The target is Protein S100-A10 from Colubroidea: MPSQLEHAMETVMFTFHKFAGDKNYLTKEDLRVLMEKEVPGYMENQKDPMAIDRIMKNLEECRDGKISFEGYLSLFAGLTNGCNEYYIKKMKPTGKKF

The starting antibody Fv, with its heavy (H:) and light (L:) chains each numbered sequentially, is: VH: DVQLQESGPGLVKPSQSLSLTCSVTGYPSRNFFLWNWIRQFPGNKLEWMGYINFLGKTRYNPSLKNRVSITRDTSKNQFFLKLNSVTAEDTARYYCTREDVGGVYWGQGTLVTVSA VL: DIVMTQSQKFMSTSVGDRVSITCKASQNVNDYLAWYQQKPGQSPKLLIYSASKRETGVPDRFTGSGSGTDFTLTINNMKSEDLADYFCQQDRSFPFTFGAGTKLELK

Modelled complex:
């Protein structure tokens, strides 16, 4: 029986393939749609419409318009890092729990 | 506003190592960033030396022949350049830069002279 | 390495003129092309990224155009504060590389 963490990992993997399809990579448009549908909270906080372009640039290893699964995992590392820094700054000193 | 400031010795002897610090002030985005080191030679030629990204991954210019390393200390908002085995050809103004979702930021630059 | 060529090292112009600075990449860089301005005694300042997008705070008299290998920075209504060196840079392929620069001069 998979743990909660293992289920989360499976969800991340399946989400990638939902938008990548058989080609096994995400285009810029695929990533834009993925972020709008699956991480709308992050998208609401972006005021600069060019922010997606800069995120894409930092996720692409070869800068060929294709985001591999490893590049996509870098997206979640970045998002989770932001959550962790918020927790350390705002919640951990107060003793609050999630 | 994000501000970057380079610091380190202005004079380095040949065959020694050049070590520079980039200090960051303001409230930069903590995600999806690149920290670069870029140098400008006499005559204005610009050379990208390498970067370290928000995940700690590094890329280096192969022209530096593995003499370069870039590291960071996130607790102090600093990142570092080390360039080994310097020669007079490494005399340049050294810039640190940051690229993130908010823009591209350059430090003031620090002149490093390699001379006996 | 991708070589970025700015064929004019110097360009003479007058206030109010339209100025075009060219940059040619030795290989396709798509739109991963930036333009920097450097005034004497200052660090480079980003003007244009992704070939045609203006950085925040850059006047709209600066426009970038082109894709692939041929790129142009255009300054409409040239002003005296636009006297500077202008560099193109590709950031598609490692190592990232800069052009040698074009110095813009009055008269």
């Amino acid at each position: 029986m998979p743990s909660q963490l293992e289920h989360a990992m499976e969800t991340v993997m399946f989400t990638f393939h939902k938008f990548a399809g058989d080609k096994n990579y995400l285009t810029k448009e695929d990533l834009r749609v993925l972020m709008e549908k699956e991480v709308p909270g992050y998208m609401e906080n972006q005021k600069d419409p060019m922010a997606i372009d800069r995120i894409m640039k930092n996720l692409e290893e070869c800068r060929d318009g294709k985001i591999s699964f490893e590049g996509y995992l870098s997206l979640f590392a970045g998002l989770t890092n932001g959550c962790n820094e918020y927790y350390i700054k705002k919640m951990k000193p107060t003793g609050k729990k999630f | 506003d994000v501000q970057l400031q380079e610091s380190g010795p202005g004079l380095v002897k040949p065959s020694q190592s050049l070590s520079l610090t980039c200090s960051v002030t303001g409230y930069p985005s903590r995600n999806f960033f690149l920290w670069n080191w870029i140098r400008q030679f006499p005559g204005n030629k610009l050379e990208w030396m390498g970067y370290i990204n928000f995940l700690g991954k590094t890329r280096y210019n192969p022209s530096l022949k593995n003499r370069v390393s870039i590291t960071r200390d996130t607790s102090k908002n600093q990142f570092f350049l080390k360039l080994n085995s310097v020669t007079a050809e490494d005399t340049a103004r050294y810039y640190c830069t940051r690229e993130d979702v908010g823009g591209v930021y350059w430090g003031q630059g620090t002149l490093v002279t390699v001379s006996a | 390495d991708i070589v970025m060529t700015q064929s004019q090292k110097f360009m003479s112009t007058s206030v109010g003129d339209r100025v075009s600075i060219t940059c040619k990449a030795s290989q396709n860089v798509n739109d991963y092309l930036a333009w920097y301005q450097q005034k004497p005694g200052q660090s480079p300042k980003l003007l244009i990224y992704s070939a045609s997008k203006r950085e925040t705070g850059v006047p709209d008299r600066f426009t970038g155009s082109g894709s692939g290998t041929d790129f142009t920075l255009t300054i409409n209504n040239m002003k005296s504060e636009d006297l500077a060196d202008y560099f193109c840079q590709q950031d598609r392929s490692f190592p990232f590389t800069f052009g040698a620069g074009t110095k813009l001069e009055l008269k």

All structures and outcomes here are computed predictions, and none comes from a binding measurement.

The first candidate changes H:asparagine 31 to aspartate and H:glutamate 99 to serine. Predicted affinity increases, and this becomes the reference, the design on which further edits are made. The starting Fv has no reliable placement on the target, but now H:Asp31 packs against and hydrogen-bonds to target Tyr42, while H:Ser99 grazes target Asn58. Either edit could be responsible.

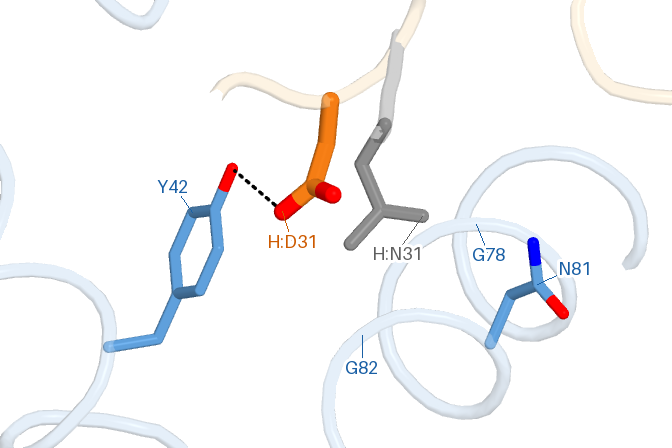
H:asparagine 31 (gray) to aspartate (orange), with target Tyr42, Gly78, Asn81 and Gly82 (blue). These views use one predicted model apiece and draw its polar contacts as dashes; the text follows the consensus of the predictions, so the two can differ.

Changing L:aspartate 91 to isoleucine makes predicted binding much weaker. L:Asp91, in CDR-L3, forms a salt bridge with target Lys57 and a backbone hydrogen bond to target Arg63. Isoleucine has no charge to offer this basic patch, which may be why the complex becomes uncertain.

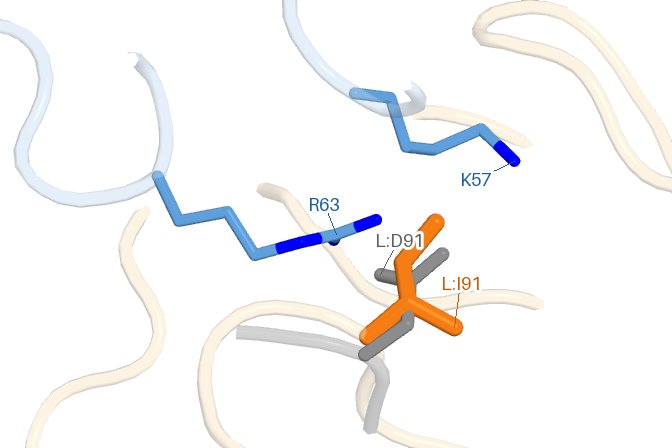
L:aspartate 91 to isoleucine, overlaid on the reference pose with target Lys57 and Arg63.

The next candidate combines H:leucine 55 to tyrosine, H:arginine 59 to tyrosine and H:serine 99 to threonine. It is a far poorer predicted binder, with no dependable pose. In the reference's CDR-H2, H:Leu55 rests on target Ser74 and H:Arg59 forms a salt bridge with target Glu60. Added bulk or lost charge could each contribute.

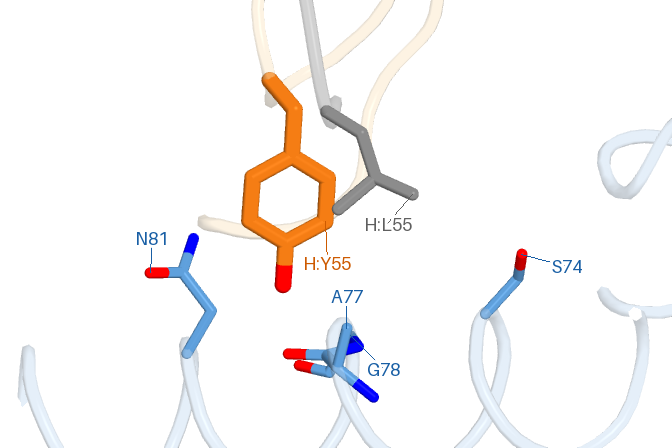
H:leucine 55 to tyrosine, overlaid on the reference pose with target Ser74, Ala77, Gly78 and Asn81.

With H:tyrosine 27 to glycine, H:leucine 55 to methionine and H:glycine 102 to alanine, predicted affinity decreases and the pose is unresolved. Of the original residues, only H:Leu55 touches the target steadily, at Ser74. Adding or removing glycine might also alter the loops indirectly.

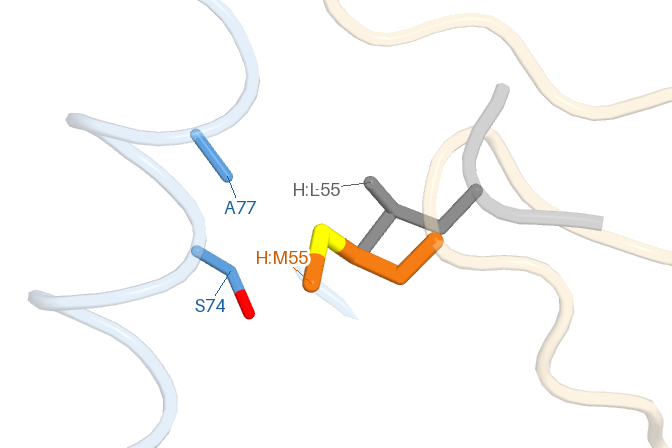
H:leucine 55 to methionine, beside target Ser74 and Ala77.

Next come H:leucine 34 to valine, H:valine 101 to alanine and L:tyrosine 49 to proline. Predicted binding is stronger, and all three enter the reference. H:Val34 still packs against target Asn58. H:Ala101 stays on target Ile55 and adds a backbone hydrogen bond to target Arg54. In the framework, L:Pro49 trades tyrosine's packing on target Met50 and Arg54 for a backbone hydrogen bond to target Lys57.

Elsewhere, L:Tyr32 takes over target Glu60 from H:Arg59, and H:Phe32 reaches target Tyr42 as H:Asp31 loses its hydrogen bond there. Smaller side chains may let the backbone settle closer, though no single edit can be credited.

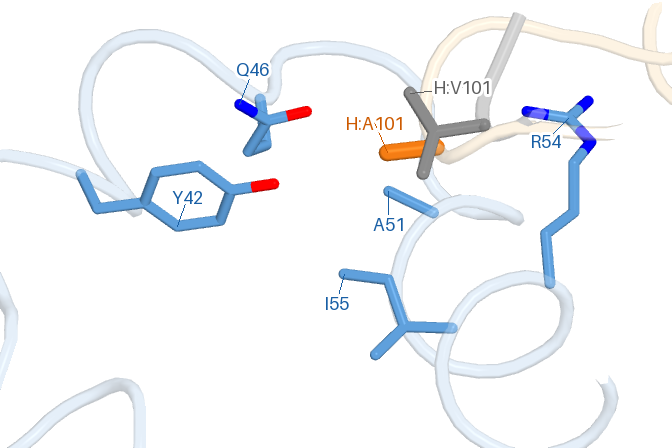
H:valine 101 to alanine, among target Tyr42, Gln46, Ala51, Arg54 and Ile55.

Editing H:valine 34 to serine gives a poorer predicted binder. A hydrogen bond replaces the packing on target Asn58, while H:Ser99 loses a hydrogen bond to that residue. H:Phe32 also leaves target Tyr42, and H:Phe54 leaves target Leu59. The new polar contact apparently fails to repay these losses.

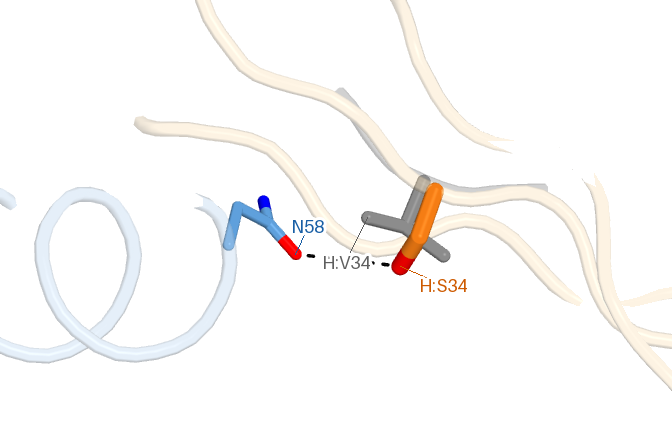
H:valine 34 to serine, next to target Asn58.

Another candidate carries H:arginine 30 to lysine, L:tyrosine 32 to aspartate and L:threonine 56 to tyrosine. Predicted affinity decreases sharply. H:Lys30 lacks arginine's salt bridge to target Glu85, and L:Tyr56 lacks threonine's hydrogen bonds to target Asp48 and Arg54. L:Asp32 gains a salt bridge to target Lys57 but gives up tyrosine's contacts with target Glu60, Arg63 and Gly65, seemingly a costly exchange.

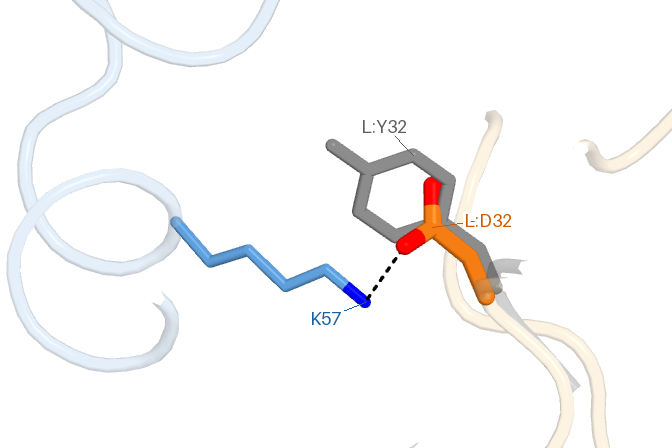
L:tyrosine 32 to aspartate near target Lys57, with the reference overlaid on the new pose.

When the sole edit is H:phenylalanine 32 to leucine, predicted affinity increases, and the reference adopts it. This CDR-H1 position lies on a hydrophobic patch of the target's helices. Leucine keeps the packing on target Ile55, Leu75, Gly78 and Leu79 and the backbone hydrogen bond to target Asn58, but lets go of target Tyr42 and Leu59. Meanwhile H:Ala101 reaches target Gln46. A smaller aliphatic side chain may simply fit better than the ring.

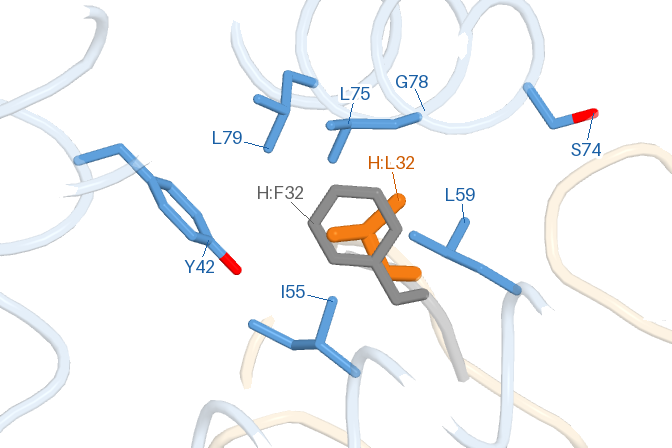
H:phenylalanine 32 to leucine, among target Tyr42, Ile55, Leu59, Leu75, Gly78 and Leu79.

Pairing H:arginine 30 to phenylalanine with H:valine 34 to asparagine makes predicted binding far weaker. H:Phe30 removes a positive charge near target Lys89 and packs against target Glu85, while H:Asn34 keeps the packing on target Asn58 and adds a hydrogen bond. H:Leu32 slips off target Gly78, but the contacts hardly explain so large a drop.

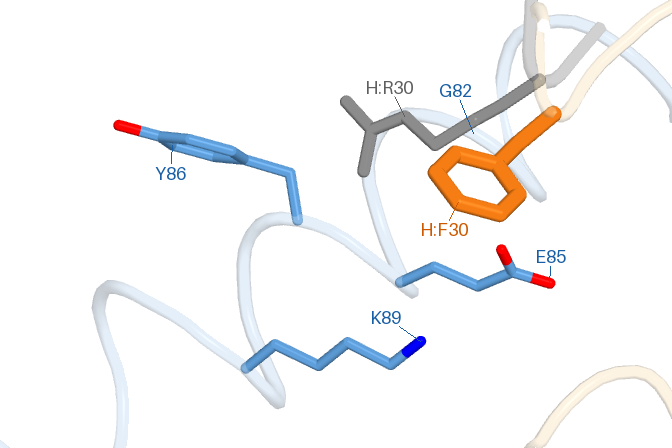
H:arginine 30 to phenylalanine, facing target Gly82, Glu85, Tyr86 and Lys89.

Changing L:aspartate 91 to valine yields a much poorer predicted binder. In this reference the aspartate forms salt bridges with both target Lys57 and Arg63. Valine, like isoleucine, leaves the Fv without a reliable placement, suggesting that the negative charge anchors it.

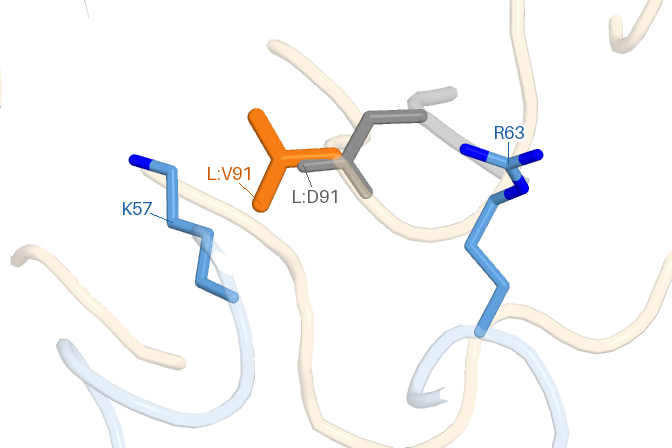
L:aspartate 91 to valine, beside target Lys57 and Arg63.

With H:leucine 32 to tyrosine and L:lysine 53 to valine, predicted affinity decreases greatly. H:Tyr32 adds hydrogen bonds to the backbone of target Leu75 and Leu79, but returns a ring to a site where leucine outperforms phenylalanine. L:Val53 stays on target Met50 and loses the salt bridge to target Asp53. H:Leu55 also leaves target Ser74. Either edit may carry the cost.

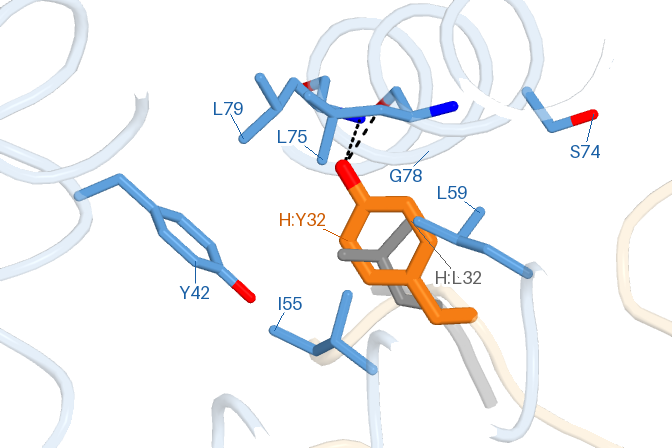
H:leucine 32 to tyrosine, among target Ile55, Leu59, Leu75, Gly78 and Leu79.

The following candidate joins H:leucine 32 to phenylalanine, H:serine 99 to asparagine and H:alanine 101 to valine. Its predicted binding is weaker. H:Phe32 regains target Tyr42 and Leu59, while H:Asp31 loses target Tyr42. H:Asn99 keeps the backbone hydrogen bond to target Asn58, and H:Val101 exchanges target Gln46 for Ala51. All three side chains grow, so crowding is plausible.

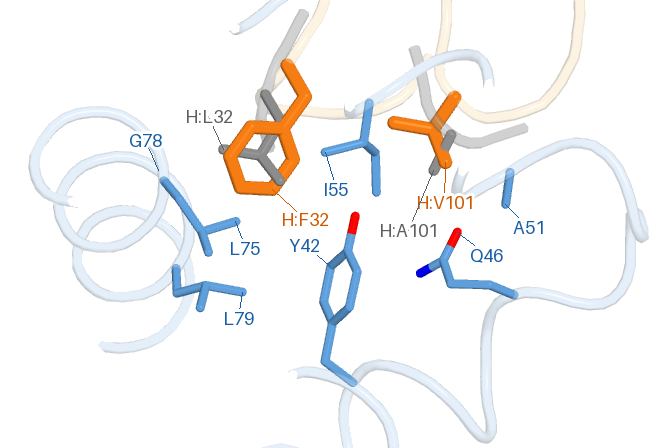
H:leucine 32 to phenylalanine and H:alanine 101 to valine, with target Tyr42, Gln46, Ala51, Ile55 and Leu75.

Combining H:arginine 30 to lysine, H:serine 99 to asparagine and H:alanine 101 to valine decreases predicted affinity. H:Lys30 leaves a positive charge near target Lys89, and the CDR-H3 backbone hydrogen bonds persist. H:Val101 adds target Ala51, but H:Asp31 loses target Tyr42 and H:Leu32 loses target Gly78 and Leu79. The bulkier CDR-H3, shared with the previous candidate, may unseat CDR-H1.

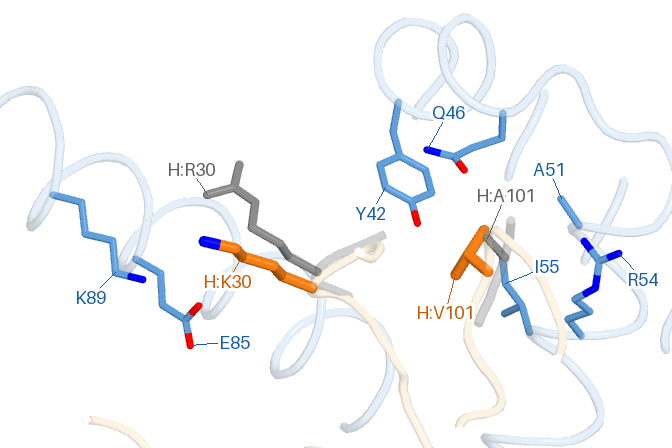
H:alanine 101 to valine and H:arginine 30 to lysine, with target Gln46, Ala51, Arg54, Ile55, Glu85 and Lys89.

Next are H:aspartate 31 to histidine, H:lysine 57 to histidine and H:glycine 103 to glutamate. Predicted binding is much weaker, and no clear pose emerges. In the reference, H:Asp31 lies against target Tyr42 and Leu79 and hydrogen-bonds to the backbone of target Gly82. H:Lys57 pairs with target Glu61, and H:Gly103 skims target Arg54. There may be too little room for H:His31 or H:Glu103.

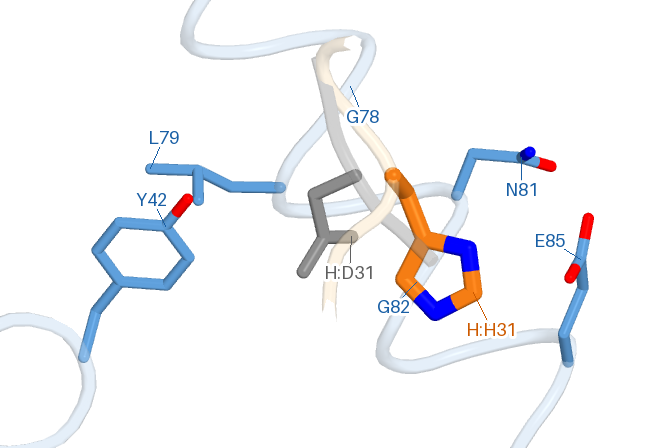
H:aspartate 31 to histidine, near target Tyr42, Leu79, Asn81 and Gly82.

Together, H:arginine 30 to histidine, H:glycine 103 to glutamate and L:aspartate 91 to serine produce a far poorer predicted binder, whose placement is uncertain. Losing the L:Asp91 salt bridges to target Lys57 and Arg63 would fit the isoleucine and valine results, although the other edits may contribute.

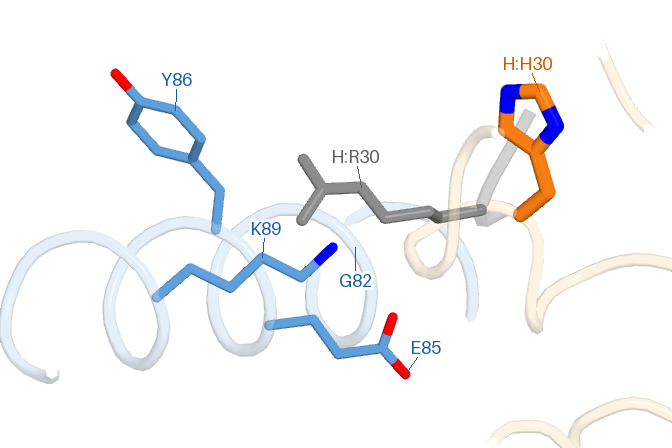
H:arginine 30 to histidine, overlaid on the reference pose with target Gly82, Glu85, Tyr86 and Lys89.

For H:aspartate 100 to tyrosine with L:tyrosine 32 to glutamate, predicted affinity decreases steeply and the complex is ill-defined. H:Asp100 only brushes target Arg54 and Asn58, whereas L:Tyr32 packs against target Glu60 and Arg63. Glutamate removes that ring and might repel target Glu60, while H:Tyr100 might crowd CDR-H3.

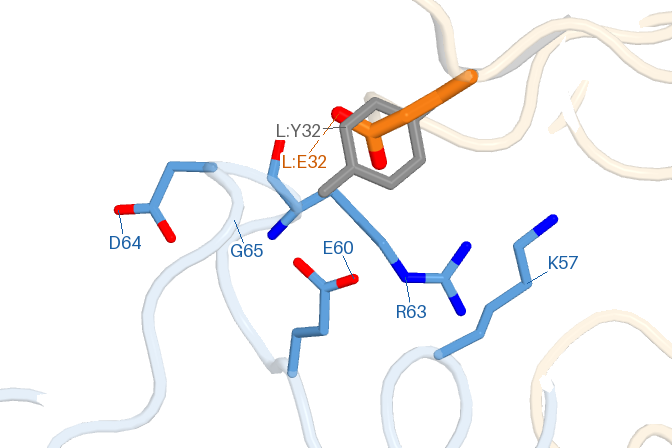
L:tyrosine 32 to glutamate, overlaid on the reference pose with target Lys57, Glu60, Arg63 and Gly65.

Changing H:lysine 57 to tyrosine leaves predicted affinity about the same, and the reference keeps lysine. The salt bridge to target Glu61 disappears with no steady contact in its place, so this charge pair seems to contribute little.

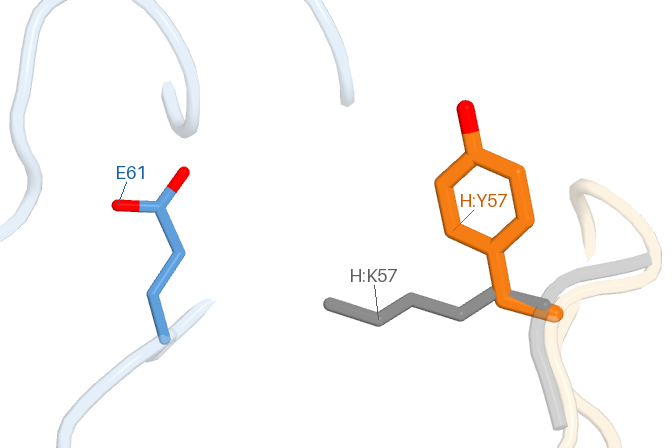
H:lysine 57 to tyrosine, near target Glu61.

The best design is a far stronger predicted binder than the start. It carries H:Asp31, H:Leu32, H:Val34, H:Ser99, H:Ala101 and L:Pro49: VH: DVQLQESGPGLVKPSQSLSLTCSVTGYPSRDLFVWNWIRQFPGNKLEWMGYINFLGKTRYNPSLKNRVSITRDTSKNQFFLKLNSVTAEDTARYYCTRSDAGGVYWGQGTLVTVSA VL: DIVMTQSQKFMSTSVGDRVSITCKASQNVNDYLAWYQQKPGQSPKLLIPSASKRETGVPDRFTGSGSGTDFTLTINNMKSEDLADYFCQQDRSFPFTFGAGTKLELK

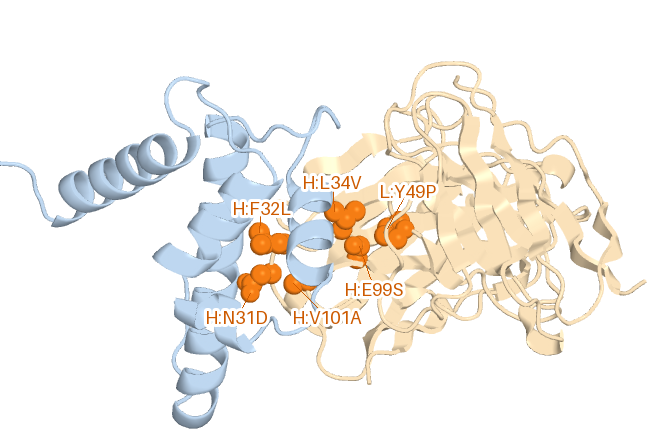
The final complex, with the target pale blue, the binder pale orange and side chains that differ from the start as orange spheres.

Against this target, the predictions favor compact hydrophobic packing from the heavy chain: H:Leu32 on target Ile55, Leu75, Gly78 and Leu79, and H:Val34 on target Asn58, with H:Asp31, H:Phe54 and H:Leu55 alongside. Small CDR-H3 residues, H:Ser99 and H:Ala101, appear to suit backbone hydrogen bonding to target Asn58 and Arg54, though that evidence comes from combined edits.

On the light chain, the predictions most clearly favor the acidic L:Asp91 against target Lys57 and Arg63. Combined edits also support keeping the aromatic L:Tyr32 by target Glu60, the basic L:Lys53 by target Asp53, and the small polar L:Thr56 by target Asp48 and Arg54. The predictions disfavor removing the charge of L:Asp91, putting a ring in place of H:Leu32, making H:Val34 polar and enlarging CDR-H3 side chains, even where a new contact appears.